Antibody Fv designs against an Actinomycetes phosphopantetheine-binding protein

The target was a phosphopantetheine-binding protein from Actinomycetes, possibly a single domain of it: MEAYPVAGVSWERFAEVLEPYMSRLTGGISRQTELEAAGLDSLSLVELVVVIETEWDVELPLDALNWDTFATAGTLFDAVTGVVARAK

The starting Fv, with VH and VL each numbered sequentially: VH: EVQLLESGPELVRLGASVKVSCKASGYSVRRSVFYWVKQSHGKSLEWIGYIIEFLDDASYNQKFKGKATLTVDKSSSTAFMHLNSLTSEDSAVYYCARYVFVSSKTLILDYWGQGTSVTVSS VL: DIVMTQAAPSVPVTPGESVSISCRSSKSLLDSRGYNELYWFLQRPGQSPQLLIYRGSNRASGVPDRFSGSGSGTAFTLRISKVEAEDVGVYYCMQSLQLPSTFGGGTKLDVK

Predicted structure:
């Protein structure tokens, strides 16, 4: 049920934002996609934070800046949608 | 004003260790990456590694694995580089530098420390 | 490791003239997002390096527009129009496409 926008964040656009960082991924991005295994390293994680914040005009809180949040595309999507929802 | 202040010059003996510090002042160190760079006399720059403060995560040039250890003290905004088992080849100026991510389109490396001279004597 | 080559160790210039400094990489620096991960630094005598150009062609904050970067893939050029006395120093290119990040050997701007 992730085909539709959540709090103004579409899964499709979210996946497009992640795509450049998924250098080892074959196939499409799903909620279960493990981001580190798919090619996200710590330096690119820092860049991705800025990209997300710019795309949705939000600031991720410090307690979201960790590998638990960035474990899968799903955990990251849920964190971003939560932050965007609170900003509205 | 924002500055990176490195610890002072070090004269150390062969086989000893040294710890270089890099203190950021003037603003909070959010979403930044501390880089360490070596410059041997009359030579180019060599990347040693980086550390990401909020992840407490370091990455190293393979050449410097086992030689350098990078840490950070979040409370003082101070990054550290520890060099062990010093030889004459470790004599150099060591710089810390910071990346600051300012937008989705821009990764900016804009601040460098003044350099720390390390001289290894026999 | 990606080898960065600056073939000219020194480039002579007369103040007021333009100069170009070349840098080549052993491998394309174009990343999957379309950016060239190539950076230019100036190290003035007795000073720390200063960033001039990031990602091939973008000027860092406070860098005069007489500095421009161009090129793509494996070949890059830093151009300095109307050279001034303050432009003296050694210019380094650096790649940040893959670890370890690597620097060129440097090109000294030799002001006559």
């Amino acid at each position: 049920m992730e085909a539709y926008p959540v709090a103004g964040v579409s899964w499709e656009r979210f996946a497009e934002v992640l795509e450049p960082y998924m250098s080892r991924l074959t196939g499409g991005i799903s909620r279960q996609t493990e981001l580190e295994a798919a090619g996200l390293d710590s330096l690119s994680l820092v860049e991705l934070v800025v990209v997300i914040e710019t795309e949705w005009d939000v600031e991720l809180p410090l307690d979201a800046l960790n590998w638990d949040t960035f474990a899968t595309a799903g955990t990251l999507f849920d964190a971003v949608t939560g932050v965007v929802a609170r900003a509205k | 004003e924002v500055q990176l202040l490195e610890s002072g010059p070090e004269l150390v003996r062969l086989g000893a260790s040294v710890k270089v510090s890099c203190k950021a002042s003037g603003y909070s160190v959010r979403r930044s990456v501390f880089y360490w760079v070596k410059q041997s006399h009359g030579k180019s720059l060599e990347w040693i590694g980086y550390i990401i403060e909020f992840l407490d995560d370091a990455s190293y040039n393979q050449k410097f694995k086992g030689k350098a250890t990078l840490t950070v003290d979040k409370s003082s905004s101070t990054a550290f580089m520890h060099l062990n088992s010093l030889t004459s080849e470790d004599s150099a100026v060591y710089y810390c530098a910071r990346y600051v991510f300012v937008s989705s389109k821009t990764l900016i490396l804009d601040y460098w420390g003044q350099g720390t001279s390390v001289t290894v004597s026999s | 490791d990606i080898v960065m080559t600056q073939a000219a160790p020194s480039v002579p210039v007369t103040p007021g003239e333009s100069v170009s400094i070349s840098c080549r990489s052993s491998k394309s620096l174009l990343d999957s997002r379309g950016y060239n991960e190539l950076y230019w630094f100036l190290q003035r005598p007795g000073q720390s390096p200063q960033l001039l150009i990031y990602r091939g062609s973008n000027r860092a904050s406070g860098v005069p527009d007489r500095f421009s970067g161009s090129g793509s893939g494996t070949a890059f050029t830093l151009r300095i129009s109307k050279v001034e006395a303050e432009d003296v120093g050694v210019y380094y290119c650096m790649q940040s496409l893959q670890l370890p990040s690597t620097f060129g050997g440097g090109t000294k701007l030799d002001v006559k």

Nothing was measured, and every structure and outcome described here is a computed prediction.

The first candidate was VH F101→S / VL R55→H. VH F101 had rested against target V46, E47 and V50, and VL R55 had formed a salt bridge with E47. Predicted binding was about the same, so the starting design remained the baseline. The serine only grazed V50 and the histidine made no lasting contact. VH K105 picked up target V51 and VH L107 picked up V46 and E47, which may have compensated.

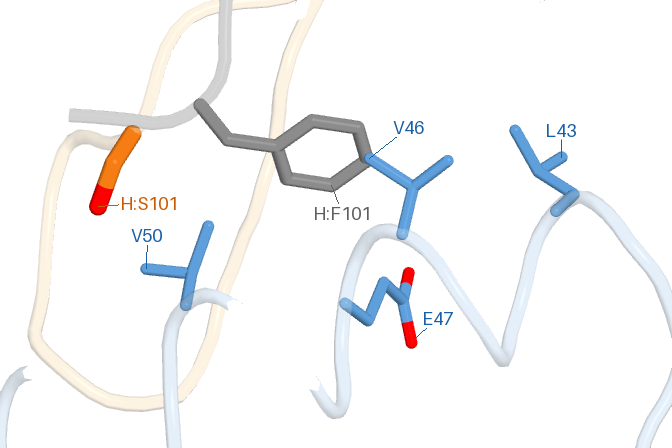
VH F101→S, with the old side chain in gray, the new one in orange, and target L43, V46, E47 and V50 in blue. These views use one predicted model apiece and draw its polar contacts as dashes; the description keeps to bonds found in a majority of the models.

Next came VH Y50→S / L55→I / V102→I with VL R33→Y. VH Y50 had touched target L43, VH L55 had lain against S42, L45 and N66, and VH V102 had brushed V50. VL R33 had contacted target P20 and paired with E47. The predicted effect was strongly negative. The Fv could not be placed reliably on the target, so no new contacts could be read. Disturbing several contacts at once may have been too much.

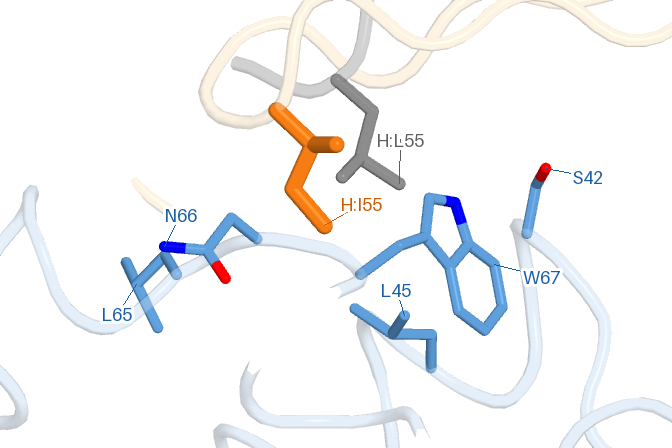
VH L55→I near target S42, L45, L65, N66 and W67.

VH K105→R / T106→V replaced two CDR-H3 residues that had no persistent contact with the target. The calculation neither favored nor disfavored the pair, and it was not kept. The arginine stayed unengaged and the valine just reached target E47, while VH R31 gained V49 and V50. These loop positions appeared to contribute little.

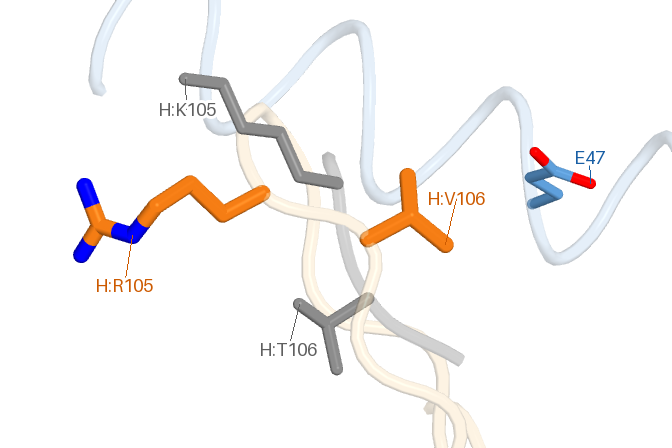
VH T106→V / K105→R with target E47.

In VH R30→L / F54→S / L55→V / S103→T, the phenylalanine had covered target L45, V46 and L65, next to the contacts of VH L55. VH R30 had lightly touched target E59, and VH S103 had skimmed V50 and T54. This candidate was expected to be a much weaker binder and was dropped. Its position on the target was uncertain. Shrinking two neighboring hydrophobic side chains plausibly left the nonpolar patch uncovered, though the other substitutions could have contributed.

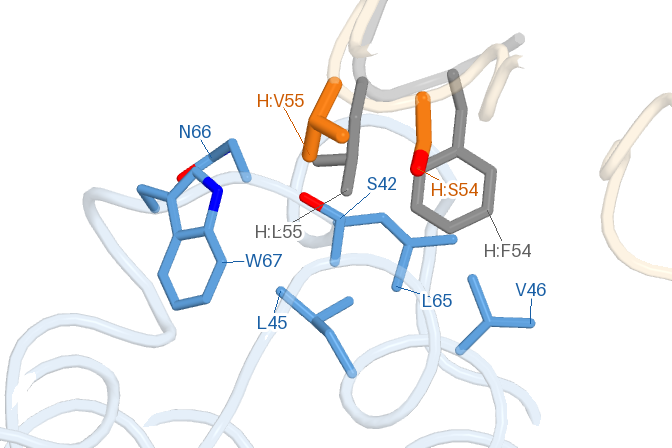
VH L55→V / F54→S near target L45, V46, L65, N66 and W67.

VH S28→N / D57→E changed a serine that stood clear of the target and an aspartate hydrogen-bonded to target S42. The pair was predicted to improve binding and became the baseline. VH E57 now hydrogen-bonded to target W67, VH N28 remained out of contact, and VL S32 lost its hydrogen bond to the backbone of target P20. Glutamate's extra methylene probably brought the tryptophan within reach, but neither substitution was tested alone.

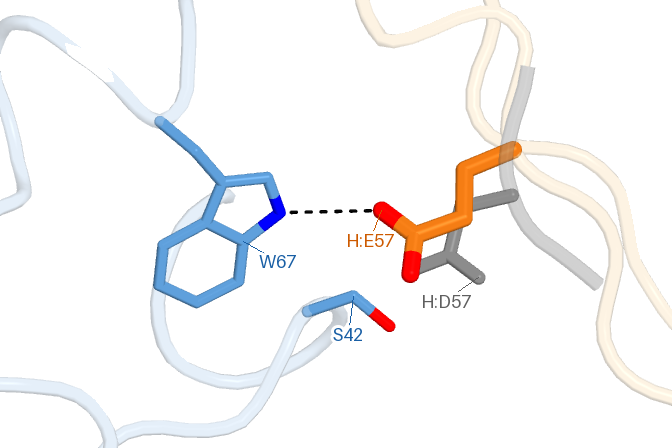
VH D57→E with target S42 and W67.

Against this baseline came VH L55→Y / VL S32→N. The leucine had sat against target S42, L45 and N66, and the serine had been at the edge of P20 and S23. The calculation heavily disfavored the candidate. The tyrosine made only glancing contact with target L65 and W67, and the bond from VH E57 to W67 disappeared, although the asparagine settled against S23. The larger ring probably did not fit where leucine had, and disturbed its neighbor.

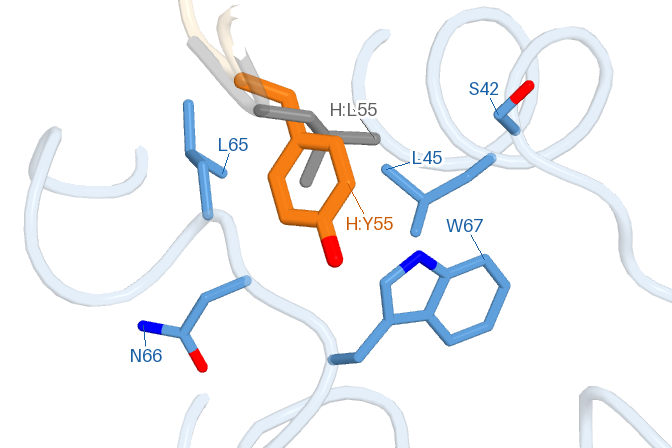
VH L55→Y beside target S42, L45, L65, N66 and W67.

The following candidate was VH R31→V / F54→V / E57→N / S103→Y. VH R31 had made a salt bridge with target E53 and a hydrogen bond to the backbone of L60. VH F54 had covered target L45, V46 and L65, VH E57 had bonded to W67, and VH S103 had brushed V50 and T54. The set was predicted to impair binding and was discarded. VH V31 touched target V46, VH V54 kept only L65, VH N57 bonded to S42, and VH Y103 found no partner. VH R30 took over the salt bridge with E53, apparently without making up for the lost hydrogen bonds and hydrophobic cover.

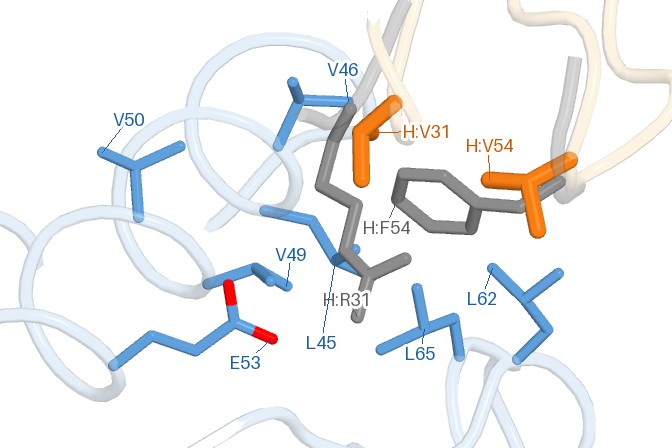
VH R31→V / F54→V with target L45, V46, E53 and L65 among the surrounding residues.

VH S104→L / VL S32→T altered two peripheral serines, the first just touching target V51 and the second P20 and S23. The predicted effect was neutral, and the baseline stood. The leucine made light contact with target V51 and T54, and the threonine rested against S23. Added nonpolar bulk seemed to earn little at the rim, where it may have stayed largely exposed.

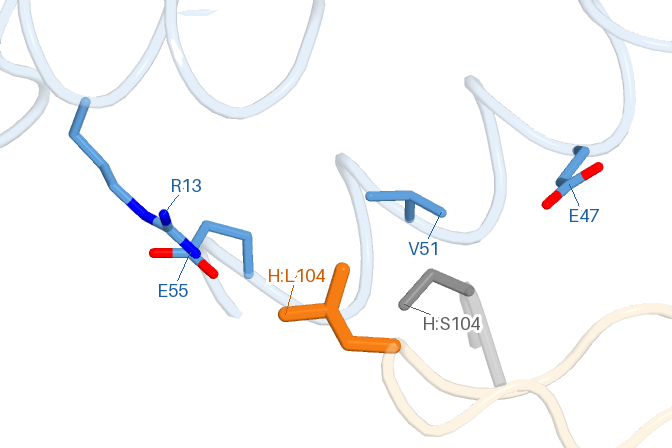
VH S104→L near target R13, E47, V51 and E55.

VH V29→P / V33→P / F101→V was then combined with VL R55→M. VH V29 had been clear of the target, VH V33 had touched L43 and V46, VH F101 had touched E47 and V50, and VL R55 had paired with E47. The candidate was expected to bind about as well as the baseline and was not adopted. VH P33 kept target V46 and VH V101 kept V50, while VH P29 and VL M55 made no regular contact. Again, the aromatic ring and this salt bridge looked dispensable.

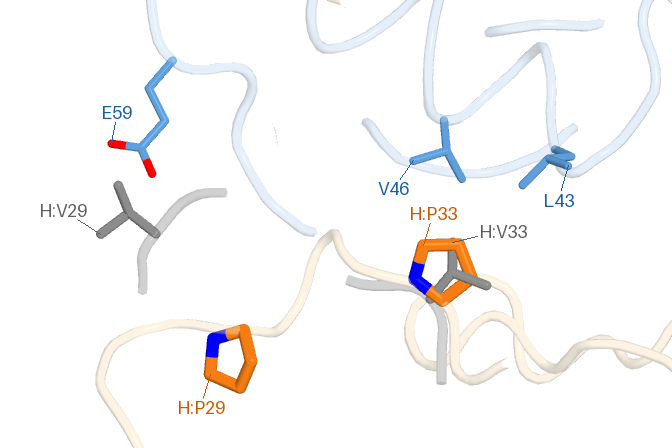
VH V33→P / V29→P with target L43, V46 and E59.

VH D56→E / A58→T changed the CDR-H2 residues on either side of VH E57, neither of which had engaged the target. The predicted effect was positive, and both were carried forward. The new side chains also stayed off the target, so contacts did not explain the gain. An influence on the shape of the loop was one possibility.

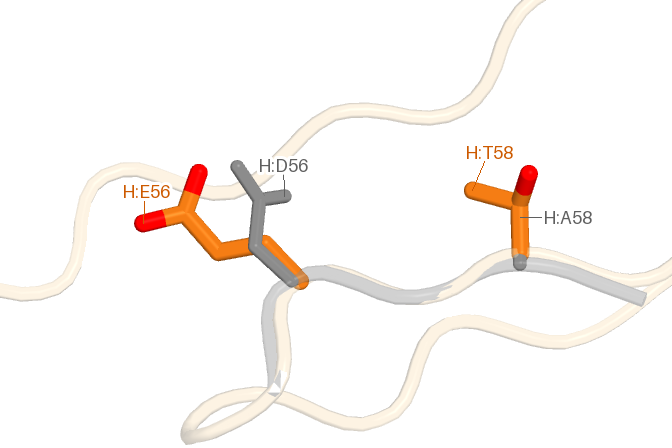
VH D56→E / A58→T, with no target residue close enough to be drawn.

In VH F54→Y / VL R33→N, the phenylalanine had lain over target L45, V46 and L65, and the arginine had touched P20 and paired with E47. Predicted binding hardly moved, leaving the baseline in place. The tyrosine preserved the ring's contacts, VH R31 gained target L65, and VH L55 made contact with S42. The asparagine lost touch with the target, and VL R55 also gave up its salt bridge with E47. This suggested that an aromatic at VH 54 mattered more than charge pairing from VL.

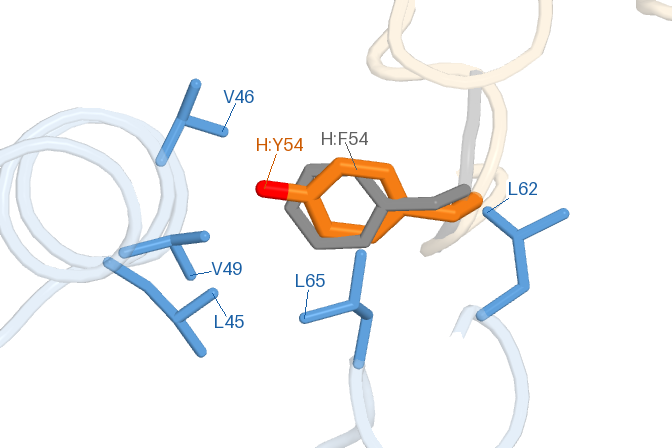
VH F54→Y against target L45, V46, V49, L62 and L65.

Another candidate joined VH Y50→Q / F101→N / D110→A with VL A60→G. VH Y50 had contacted target L43 and VH F101 had contacted V46, E47 and V50, whereas the other two were away from the interface. It was favored by the calculation and became the baseline with all four substitutions. VH Q50 only skimmed L43, VH N101 kept V50, and VH A110 and VL G60 stayed out of contact. VL R55 lost its salt bridge, but VH R31 gained target L65, VH L55 gained W67 and VH S104 gained T54. Removing two bulky rings may have let the loops settle differently, though no single substitution could be credited.

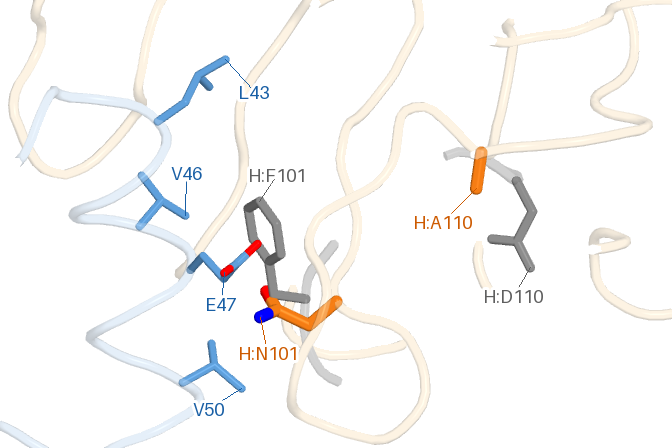
VH F101→N / D110→A with target L43, V46, E47 and V50.

VH Y27→F / VL R55→Q replaced residues that had only marginal contact with target V50 and E47, respectively. The pair was predicted to impair binding severely and was rejected. Neither new residue held a contact, and VH L55 lost target W67, while VL S32 regained its bond to the P20 backbone. These shifts hardly explained so large a drop. Since VL 55 had tolerated histidine and methionine in earlier backgrounds, a structural role for the tyrosine hydroxyl was a tentative explanation.

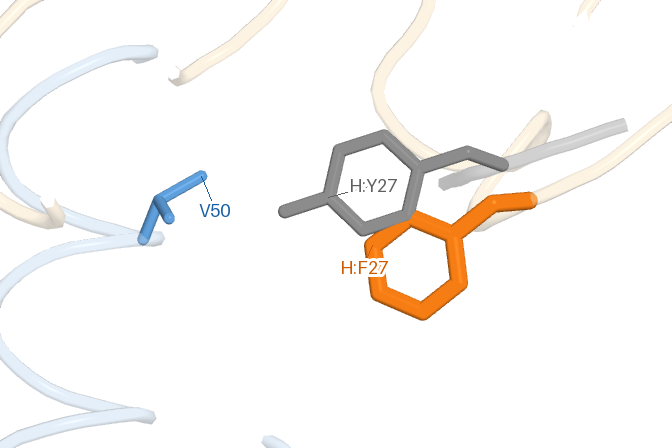
VH Y27→F near target V50.

VH R31→Q / L55→S / Y99→H / S104→A changed residues across the VH loops. VH R31 had lain along target V49 and L65 while binding E53 and the L60 backbone. VH L55 had touched target N66 and W67, VH Y99 had touched L43, and VH S104 had touched T54. A far weaker binder was predicted, and the baseline was retained. No dependable arrangement of the complex emerged. Losing the arginine's charge and the leucine's bulk was a likely cause, consistent with earlier candidates at both positions.

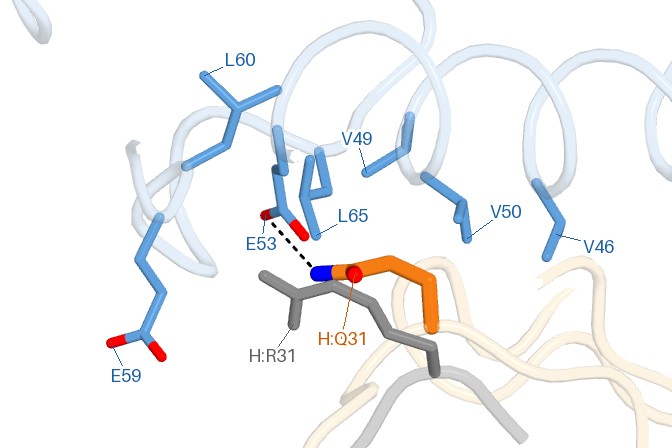
VH R31→Q near target V49, E53, E59, L60 and L65.

VH R30→K / I52→M exchanged an arginine paired with target E59 and an isoleucine set against S42 and V46. The predicted effect was sharply negative, so neither was kept. The lysine lost the salt bridge and only brushed target L62, while the methionine retained the isoleucine's partners. VH L107 lost its backbone hydrogen bond to target E47, although VL R55 paired with E47 again and VH K105 reached V51. Lysine may have lacked the reach and geometry of arginine, or flexible methionine may have supported the interface less well than a branched side chain.

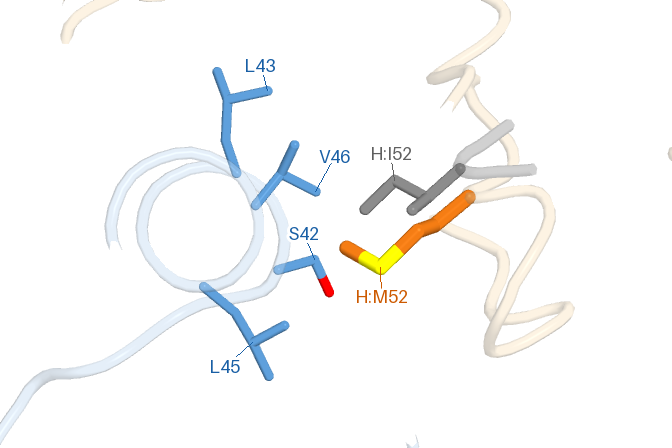
VH I52→M with target S42, L43, L45 and V46.

VH Y99→K / N101→F replaced a tyrosine touching target L43 and an asparagine touching V50, restoring the starting residue at 101. The calculation showed no clear preference, and the baseline was unchanged. The phenylalanine spread over target L43, V46, E47 and V50, while the lysine only grazed L43. VH R30 gained target L62 and VL R55 regained its salt bridge, but VH L107 lost L43 and V46 and VH S104 lost T54. The ring appeared to trade contacts with the rest of its loop.

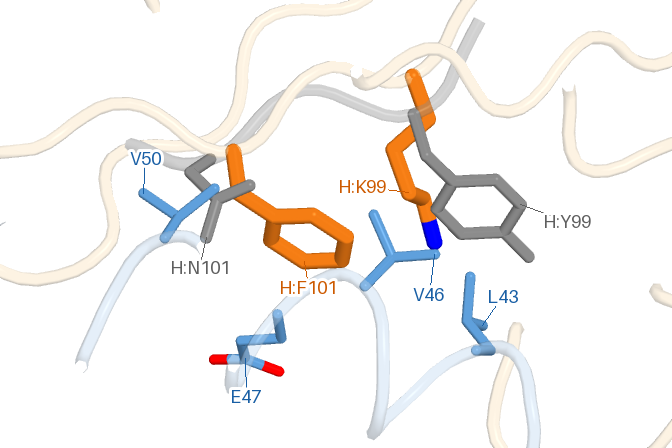
VH N101→F / Y99→K with target L43, V46, E47 and V50.

The best design overall carried VH S28→N / Y50→Q / D56→E / E57 in place of D57, together with VH A58→T / F101→N / D110→A and VL A60→G. It had a confidently modelled interface and was expected to be a much stronger binder than the starting Fv: VH: EVQLLESGPELVRLGASVKVSCKASGYNVRRSVFYWVKQSHGKSLEWIGQIIEFLEETSYNQKFKGKATLTVDKSSSTAFMHLNSLTSEDSAVYYCARYVNVSSKTLILAYWGQGTSVTVSS VL: DIVMTQAAPSVPVTPGESVSISCRSSKSLLDSRGYNELYWFLQRPGQSPQLLIYRGSNRGSGVPDRFSGSGSGTAFTLRISKVEAEDVGVYYCMQSLQLPSTFGGGTKLDVK

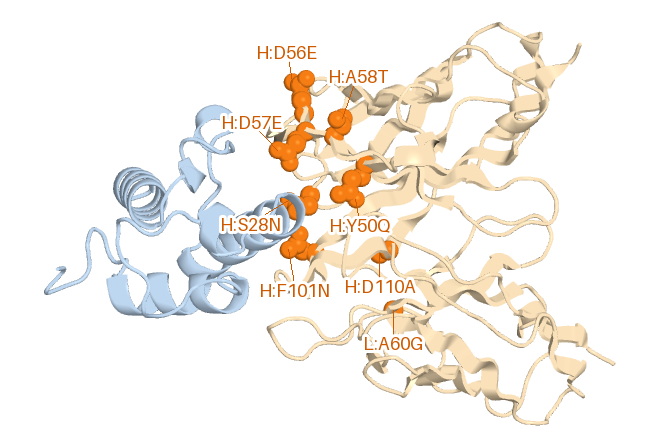
The whole complex, with the target in pale blue, the Fv in pale orange and side chains that differ from the start as orange spheres.

The predictions favored an interface carried mainly by VH, covering the hydrophobic face of the target helix that runs from S42 to T54. They favored an aromatic at VH 54 over target L45, V46 and L65, isoleucine at VH 52 against S42 and V46, and leucine at VH 55 beside N66 and W67. VH V33, Y99 and L107 completed the cover around target L43 and V46. At the edges, the preferred partners were arginine at VH 30 for target E59, arginine at VH 31 for E53 and the L60 backbone, and glutamate at VH 57 for S42 and W67. Target E47 was met by the VH L107 backbone and VL R33, though the salt bridges from VL looked replaceable. VH 101 accepted small, polar and aromatic side chains.

The predictions argued against replacing VH L55, shrinking VH F54 or giving up either CDR-H1 arginine, since every candidate that did so fared worse. They also called for caution with conservative-looking substitutions at VH Y27 and I52. Because substitutions always came in groups, each of these position-level preferences remained an inference.